# Designing an antibody Fv against a PIN family toxin

## The starting design

The starting design was an antibody Fv, made of heavy-chain (HC) and light-chain (LC) variable domains, set against the PIN family toxin of a Thermoactinomycetaceae toxin-antitoxin system. All structures and effects on binding came from computational prediction, and none was measured.

Target sequence: MYLSAVVFSPSIKEMIHFILKKPEMTVILTDYILEEVERNMETKWPHKMEKWRDLRMLLFDSEHEYADIDDLKRMDLSSAPIIRDPKDQPVVYFGLLTQPDILITGDKDFQDDHIKEALPVMKPAEFRIKYMG

Starting Fv: VH: DVQLQESGPSLVKPSQTLSLTCSVTGDSISSDNWSWIRKFPGNRLEYMGYVHKEGGAKYNPSLKSRISITRDTSKNQYYLDLNSVTTEDTATYYCANFKFDYWGQGTLVTVSA VL: DIVLTQSPATLSVTPGNSVSLSCRASQSVGKSLHWYQQKSHESPRLLIKYSKLLESGIPSRFSGSGSGTDFTLSINSVETEDFGMYFCQQRRYKLITFGGGTKLEIK

Predicted starting complex, target first:
Amino acid sequence: MYLSAVVFSPSIKEMIHFILKKPEMTVILTDYILEEVERNMETKWPHKMEKWRDLRMLLFDSEHEYADIDDLKRMDLSSAPIIRDPKDQPVVYFGLLTQPDILITGDKDFQDDHIKEALPVMKPAEFRIKYMG
Amino acid sequence: DVQLQESGPSLVKPSQTLSLTCSVTGDSISSDNWSWIRKFPGNRLEYMGYVHKEGGAKYNPSLKSRISITRDTSKNQYYLDLNSVTTEDTATYYCANFKFDYWGQGTLVTVSA
Amino acid sequence: DIVLTQSPATLSVTPGNSVSLSCRASQSVGKSLHWYQQKSHESPRLLIKYSKLLESGIPSRFSGSGSGTDFTLSINSVETEDFGMYFCQQRRYKLITFGGGTKLEIK
Repeated sequence: MYLSAVVFSPSIKEMIHFILKKPEMTVILTDYILEEVERNMETKWPHKMEKWRDLRMLLFDSEHEYADIDDLKRMDLSSAPIIRDPKDQPVVYFGLLTQPDILITGDKDFQDDHIKEALPVMKPAEFRIKYMG
Repeated sequence: DVQLQESGPSLVKPSQTLSLTCSVTGDSISSDNWSWIRKFPGNRLEYMGYVHKEGGAKYNPSLKSRISITRDTSKNQYYLDLNSVTTEDTATYYCANFKFDYWGQGTLVTVSA
Repeated sequence: DIVLTQSPATLSVTPGNSVSLSCRASQSVGKSLHWYQQKSHESPRLLIKYSKLLESGIPSRFSGSGSGTDFTLSINSVETEDFGMYFCQQRRYKLITFGGGTKLEIK
């Protein structure tokens, strides 16, 4: 059984490294999520930016699904759940567009019932126990 | 405004190397990844591989021992080399960007003795 | 590798009638199934992304549906400009693959 994942988590490096080693798994990439991860890393961990660039190069050397913001423009989003933090709303939309098997995030707003009803949310710790341990 | 055009020989003999050029205008080849796709006489499409905007390449495993995709950023061109061709390599060859929203017009390459 | 099987191989239709083209994936690709049209002597043209999202400039008589393994491209009231080859394509898993195509021709 093949497994597809979107990763919106500070653990993105660990999760991506694990997923890329498994032939039955794939990561779905978006420009929005990659940019948001980069912005957070520059703010919180500027000393790790070289390692992040190395991971980005690995991702670009791999075949994988890539969705971008222009794909959202043609969706009917009228019934999409609304998340509290508006900067996270595009992540909800990308989850609806790509329909991954798992949306890995530790963000508490994604744990709200109306979000989990629409998206297959899994915390990084849960992912580690189920797939990595 | 982005345009791709394939060029190269239309006839190649078996065991030789098929070499094609894709010329890109309207954008720098350093800003995207660039692919080769071929269509066989029975209309089957095959993804052959791509060259990354930073210089590496990835190939269809079925072709990996015979294929090379390279680029020349100063000419804004990228290239396909397919070694040791047989008549089974007769196809129309297309260049395209990584997202497949820009395609060249295609060039028919016949492999025949 | 994910195999995409398109049916029928050839579909003959009188202009004005509606048709549906099938694409079946050997494994689930979620909604990551895309449709291309290729007319004679032309390059492929993207029609639909993600099973049902119509690309800009594509007529509304085209529509798509399906998820998982079974996908359909529908053309309501076929016009003479619609004749040609139609391919499905997946990009979710590993190697990009295309279906074998359906030739839409005049009856």

Residues were numbered sequentially along each chain, without an antibody numbering scheme.

HC CDR-H2 lay against target F60 and D61, while CDR-H3 reached target D68. LC CDR-L3 met the target's strands around S4 and T26, and CDR-L2 approached its helical residues R74, M75 and L97. Between these patches, target E65 bonded to LC S32, Y50 and R92. Each mutant was compared with the baseline, the best design up to that point.

## LC Y50→L, S56→N and R92→K

LC Y50 hydrogen-bonded to target E65 and rested against L97 and T98, while LC S56 grazed target R74. LC R92 formed a salt bridge with target E65 and hydrogen bonds to T26, T98 and Q99.

The mutant was predicted to bind far more weakly. The pose moved, LC L50 and N56 found no lasting partners, and LC K92 paired with target D101. Losing the bonds to target E65 probably mattered, though no mutation was isolated.

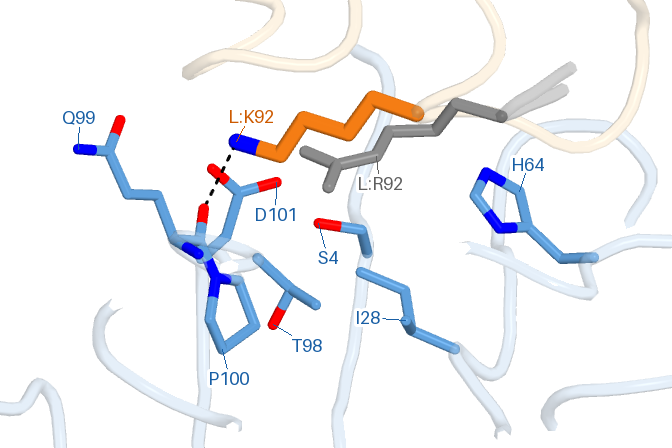
LC R92→K is shown near target S4, T98, Q99 and D101, with the old side chain gray, the new one orange and target residues blue. Throughout, dashed lines are the polar contacts of just the one model drawn; the text follows the consensus of the predictions, so the two can differ.

## HC K58→G and LC R92→E

HC K58 lay against target D61 and hydrogen-bonded to its backbone. LC R92 held its salt bridge to target E65.

This pair gave a far poorer predicted binder that could not be placed reliably. Glutamate would face the like charge of target E65, and glycine has no side chain to reach D61, so either could have contributed.

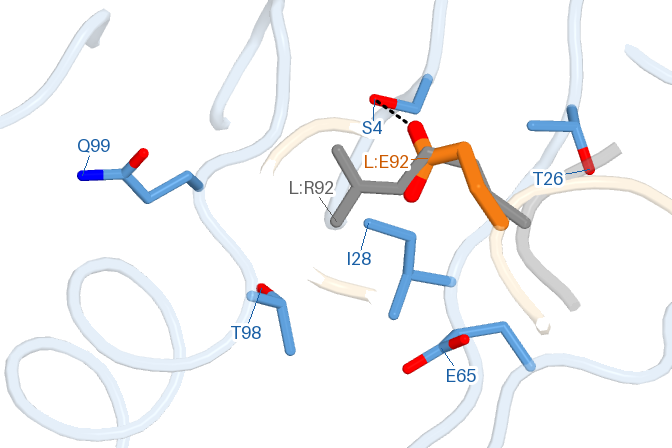
LC R92→E is shown with target S4, T26, E65, T98 and Q99.

## LC K31→F, S56→Y and L95→R

LC K31 leaned on target Q99, LC S56 brushed target R74, and the LC L95 backbone bonded to target E63.

Predicted binding hardly changed, and the baseline stayed. LC F31 still met target Q99 and LC Y56 settled against target R74. LC R95 only skimmed target E63, which gained contact with HC Y47. Small gains and losses may have cancelled.

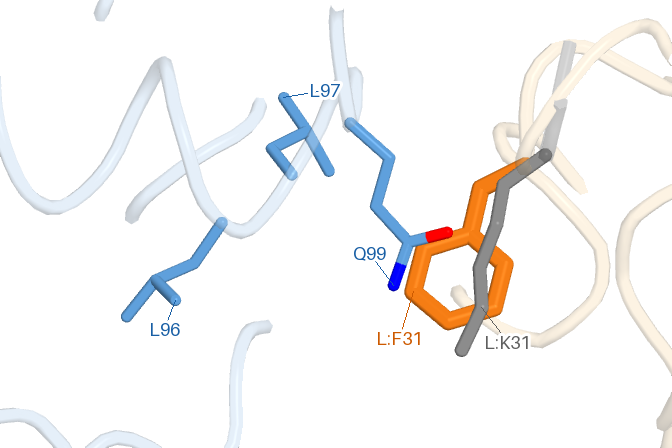
LC K31→F is shown beside target L96, L97 and Q99.

## LC L53→P, L54→I and R92→K

LC L53 touched target M75, the LC L54 backbone bonded to target R74, and LC R92 linked target E65 with the backbone of T98 and Q99.

Much weaker binding was predicted, with no dependable pose. Proline may have distorted CDR-L2, and lysine cannot reproduce arginine's spread of hydrogen bonds, but these effects could not be separated.

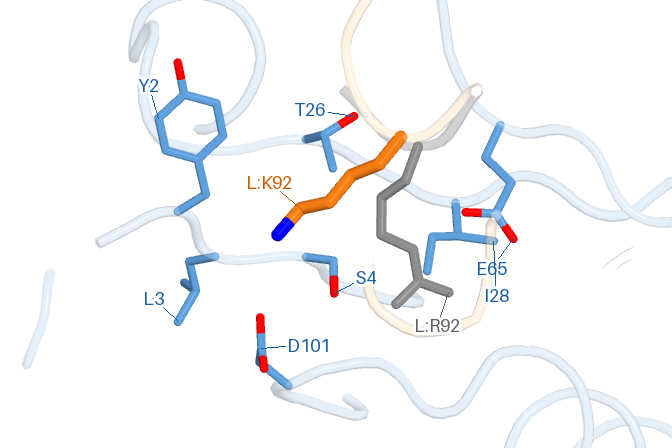
LC R92→K is shown near target S4, T26 and E65, with the mutant overlaid on the earlier design's pose.

## LC K31→N

LC K31 rested against target Q99 without hydrogen-bonding to it.

The mutant was predicted to bind more tightly and became the baseline. LC N31 kept that contact and added a hydrogen bond to the target L97 backbone, although LC R92 lost its bond to target Q99. A short amide probably suited the exposed backbone at this helix end, offering a bond that neither lysine nor phenylalanine had made.

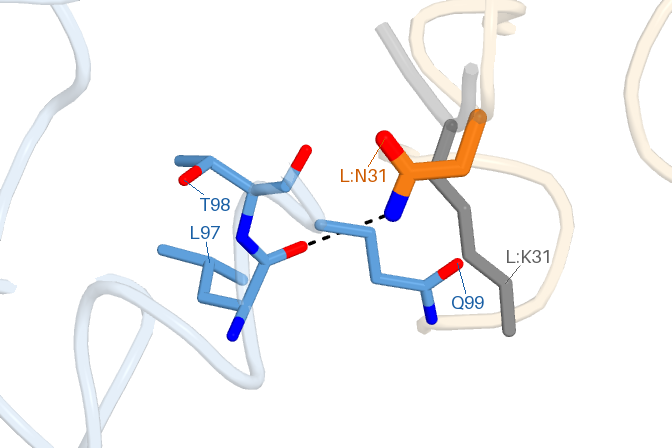
LC K31→N is shown with target L97, T98 and Q99.

## LC S32→I and Y93→R

In the new baseline, LC S32 only lightly touched target E65. LC Y93 covered target Y2, L3, S4 and T26 and hydrogen-bonded to D101.

The result was a much poorer predicted binder. LC I32 pressed against target E65, while LC R93 kept target Y2 and made a backbone bond to E65, but lost the other contacts. A bulky nonpolar group beside a carboxylate was a plausible cost.

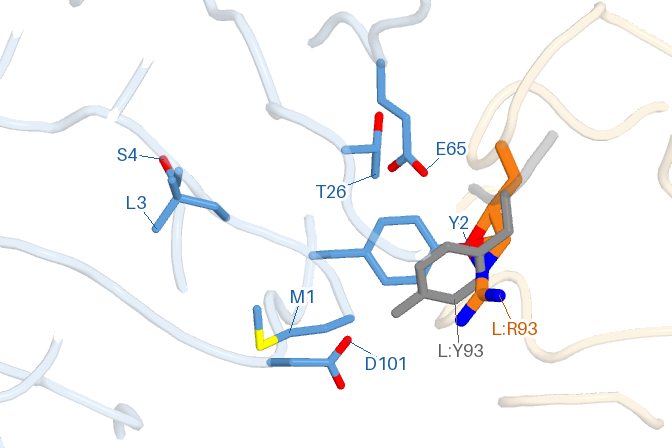
LC Y93→R is shown with target Y2, L3, S4, T26, E65 and D101.

## LC Q27→F and R92→Q

LC Q27 hydrogen-bonded to target Y2. LC R92 lay against target S4 and I28 and bonded to E65 and T98.

The mutant was predicted to bind more weakly. LC F27 touched target Y2 without the hydrogen bond. LC Q92 bonded to target S4, T98 and Q99 but no longer to E65. Either lost polar contact could have outweighed the new ones.

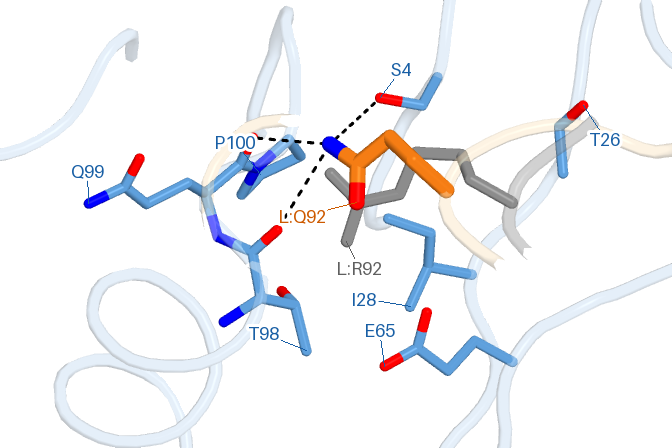
LC R92→Q is shown among target S4, I28, E65, T98 and Q99.

## HC H52→Q and K53→I

HC H52 sat against target F60, and HC K53 had no consistent partner.

Together they made a better predicted binder, and both were carried forward. HC Q52 hydrogen-bonded to the target D61 backbone. HC I53 met target M57 and bonded to D61 through its own backbone. HC N33 and Y50 gained bonds to the target backbone, while HC K58 lost its bond. The loop seemed to fit more closely, with a nonpolar side chain suited to methionine, but the credit belonged to the pair.

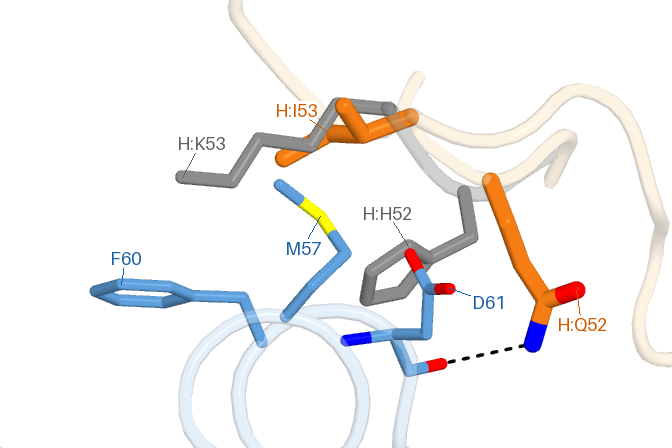
HC H52→Q and K53→I are shown with target M57, F60 and D61, with the old binder overlaid on the new pose.

## HC F98→Y

HC F98 lay against target E63 and H64.

Predicted binding was essentially unchanged, so the mutation was not kept. HC Y98 stayed against target H64 and bonded to its backbone, but both it and LC I96 lost packing with target E63. The exchange was apparently even.

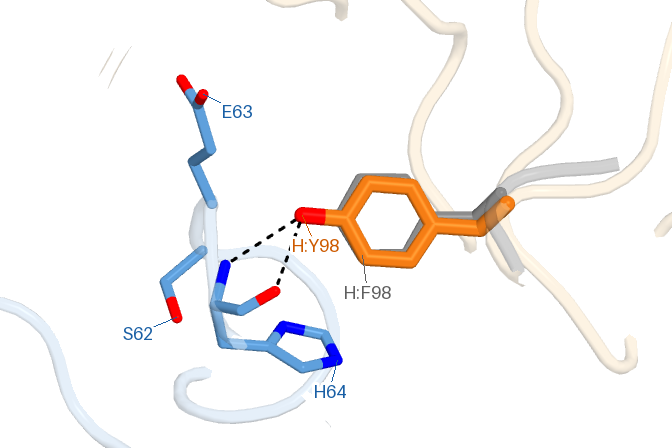
HC F98→Y is shown beside target S62, E63 and H64.

## LC Y93→R

LC Y93 now touched target Y2 and L3 and bonded to D101.

The mutant was predicted to bind about as well as the baseline, which stayed. LC R93 retained only target Y2, so the other contacts seemed dispensable. This pointed toward LC S32→I as the earlier problem, although the baseline had changed since then.

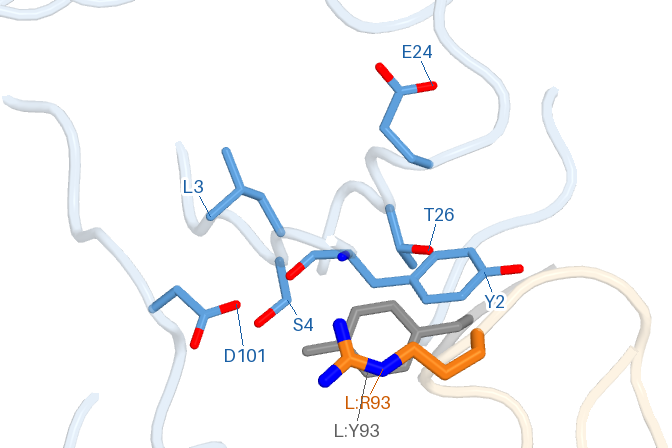
LC Y93→R is shown near target Y2, L3, S4, T26 and D101.

## LC L54→E

LC L54 bonded to target R74 through its backbone.

Glutamate gave a poorer predicted binder. The backbone bond survived, no salt bridge formed, and LC R91 gained a bond to target H64. These contacts did not explain the decline.

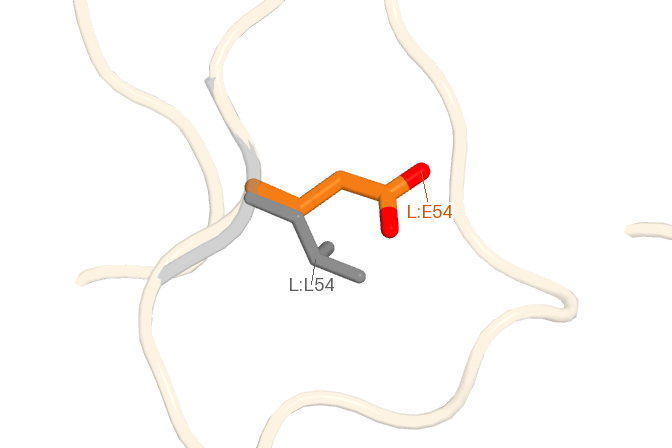
LC L54→E is shown with no target residue near enough to draw.

## LC Y50→D, L53→N and R92→F

LC Y50 bonded to target E65 and Y66 and lay against A67, L97 and T98. LC L53 touched target D71, M75 and L97, and LC R92 again paired with target E65.

The mutant was predicted to bind far more weakly, and its placement was uncertain. It probably suffered from losing nonpolar packing while replacing the partners of target E65 with an acid and a ring unable to donate a hydrogen bond.

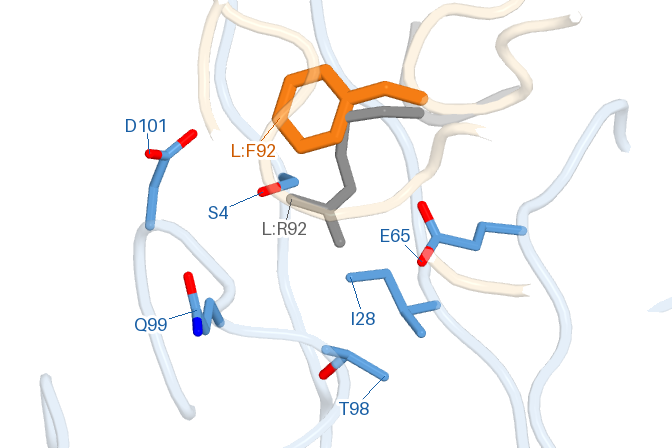
LC R92→F is shown near target S4, I28, E65 and Q99, with the mutant superimposed on the earlier design's pose.

## HC F98→L and LC S32→R

HC F98 contacted target E63 and H64, and LC S32 hydrogen-bonded to target E65.

A far poorer predicted binder resulted. HC L98 scarcely reached target S62 and H64. LC R32 extended to target S4, T98 and Q99, territory used by LC R92, which lost its S4 contact. Crowding at LC 32 would also fit the isoleucine result, though losing the HC ring may have contributed.

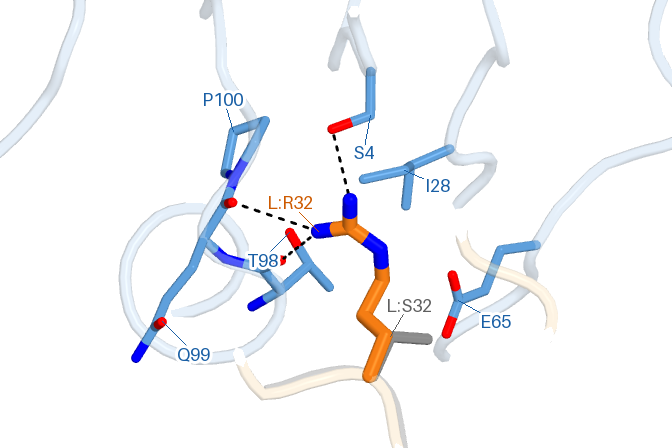
LC S32→R is shown among target S4, I28, E65, T98 and Q99.

## LC K94→H and I96→P

LC K94 bonded to the target M25 backbone and touched E63. LC I96 lay against target E63 and bonded to it through the backbone.

Predicted binding stayed about level, and neither mutation was kept. LC H94 bonded to target Y2, while LC P96 made no lasting contact. HC N33 and Y50 lost bonds to the target backbone as HC K58 regained one, suggesting a rearrangement with little net effect.

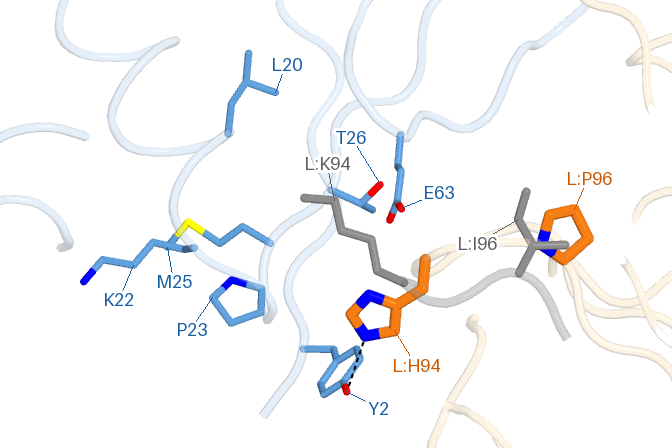
LC K94→H and I96→P are shown with target Y2, K22, M25, T26 and E63.

## HC N33→L, HC F98→Y and LC R92→H

HC N33 bonded to the target F60 backbone, and HC F98 touched target E63 and H64. LC R92 contacted target S4 and bonded to T26, E65, T98 and Q99.

The mutant was predicted to bind more tightly, and all three mutations were kept. HC L33 nestled against target F60 and D61, and HC Y98 bonded to the target H64 backbone. LC H92 hydrogen-bonded to target S4 and E65, an E65 contact seen with no other replacement at that position. Because HC F98→Y alone had been neutral, the gain probably involved the other mutations or their combination.

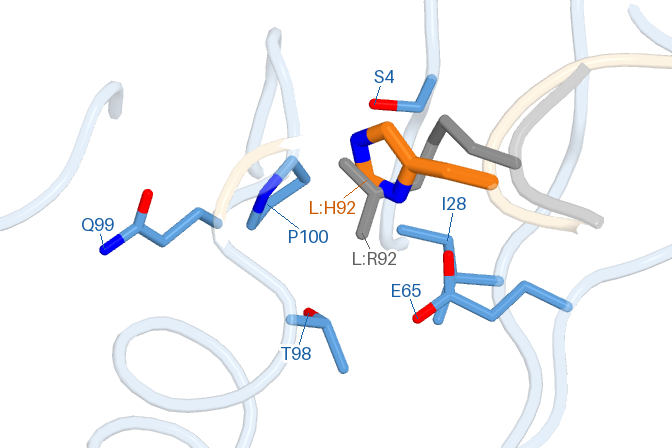
LC R92→H is shown with target S4, I28, E65, T98 and Q99.

## The final design

This last mutant was the best overall and a far better predicted binder than the start, with a confidently modelled interface. It carried HC N33→L, H52→Q, K53→I and F98→Y, plus LC K31→N and R92→H.

Final Fv: VH: DVQLQESGPSLVKPSQTLSLTCSVTGDSISSDLWSWIRKFPGNRLEYMGYVQIEGGAKYNPSLKSRISITRDTSKNQYYLDLNSVTTEDTATYYCANYKFDYWGQGTLVTVSA VL: DIVLTQSPATLSVTPGNSVSLSCRASQSVGNSLHWYQQKSHESPRLLIKYSKLLESGIPSRFSGSGSGTDFTLSINSVETEDFGMYFCQQRHYKLITFGGGTKLEIK

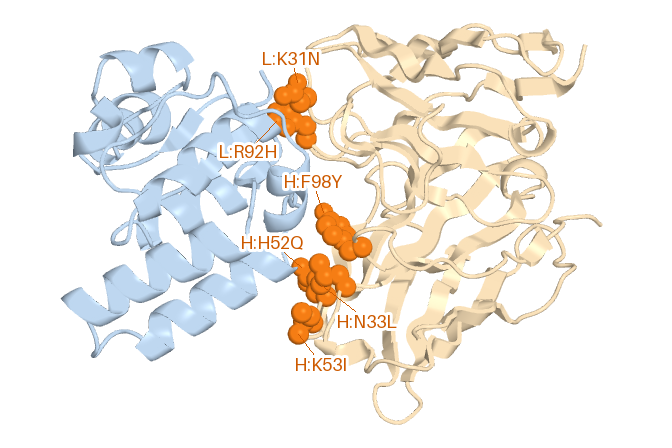
The final complex is shown with the target pale blue, the binder pale orange and side chains that differ from the start as orange spheres.

## What the predictions favored

The predictions favored hydrogen-bond donors around target E65: a small serine at LC 32, tyrosine at LC 50, and arginine or histidine at LC 92. A positive charge at LC 92 did not suffice, judging by the lysine mutants. The clearest single gain came from asparagine at LC 31, reaching the target L97 backbone.

On the HC side, they favored nonpolar side chains at 33 and 53 against target F60 and M57. Tyrosine at HC 50 and glutamine at HC 52 bonded to the backbone around target D61, and an aromatic ring at HC 98 met target H64.

They disfavored glutamate at LC 54 and combinations that enlarged LC 32, replaced the leucine at LC 53, or stripped target E65 of its partners. Most of these lessons came from grouped mutations, so individual assignments remained inferences.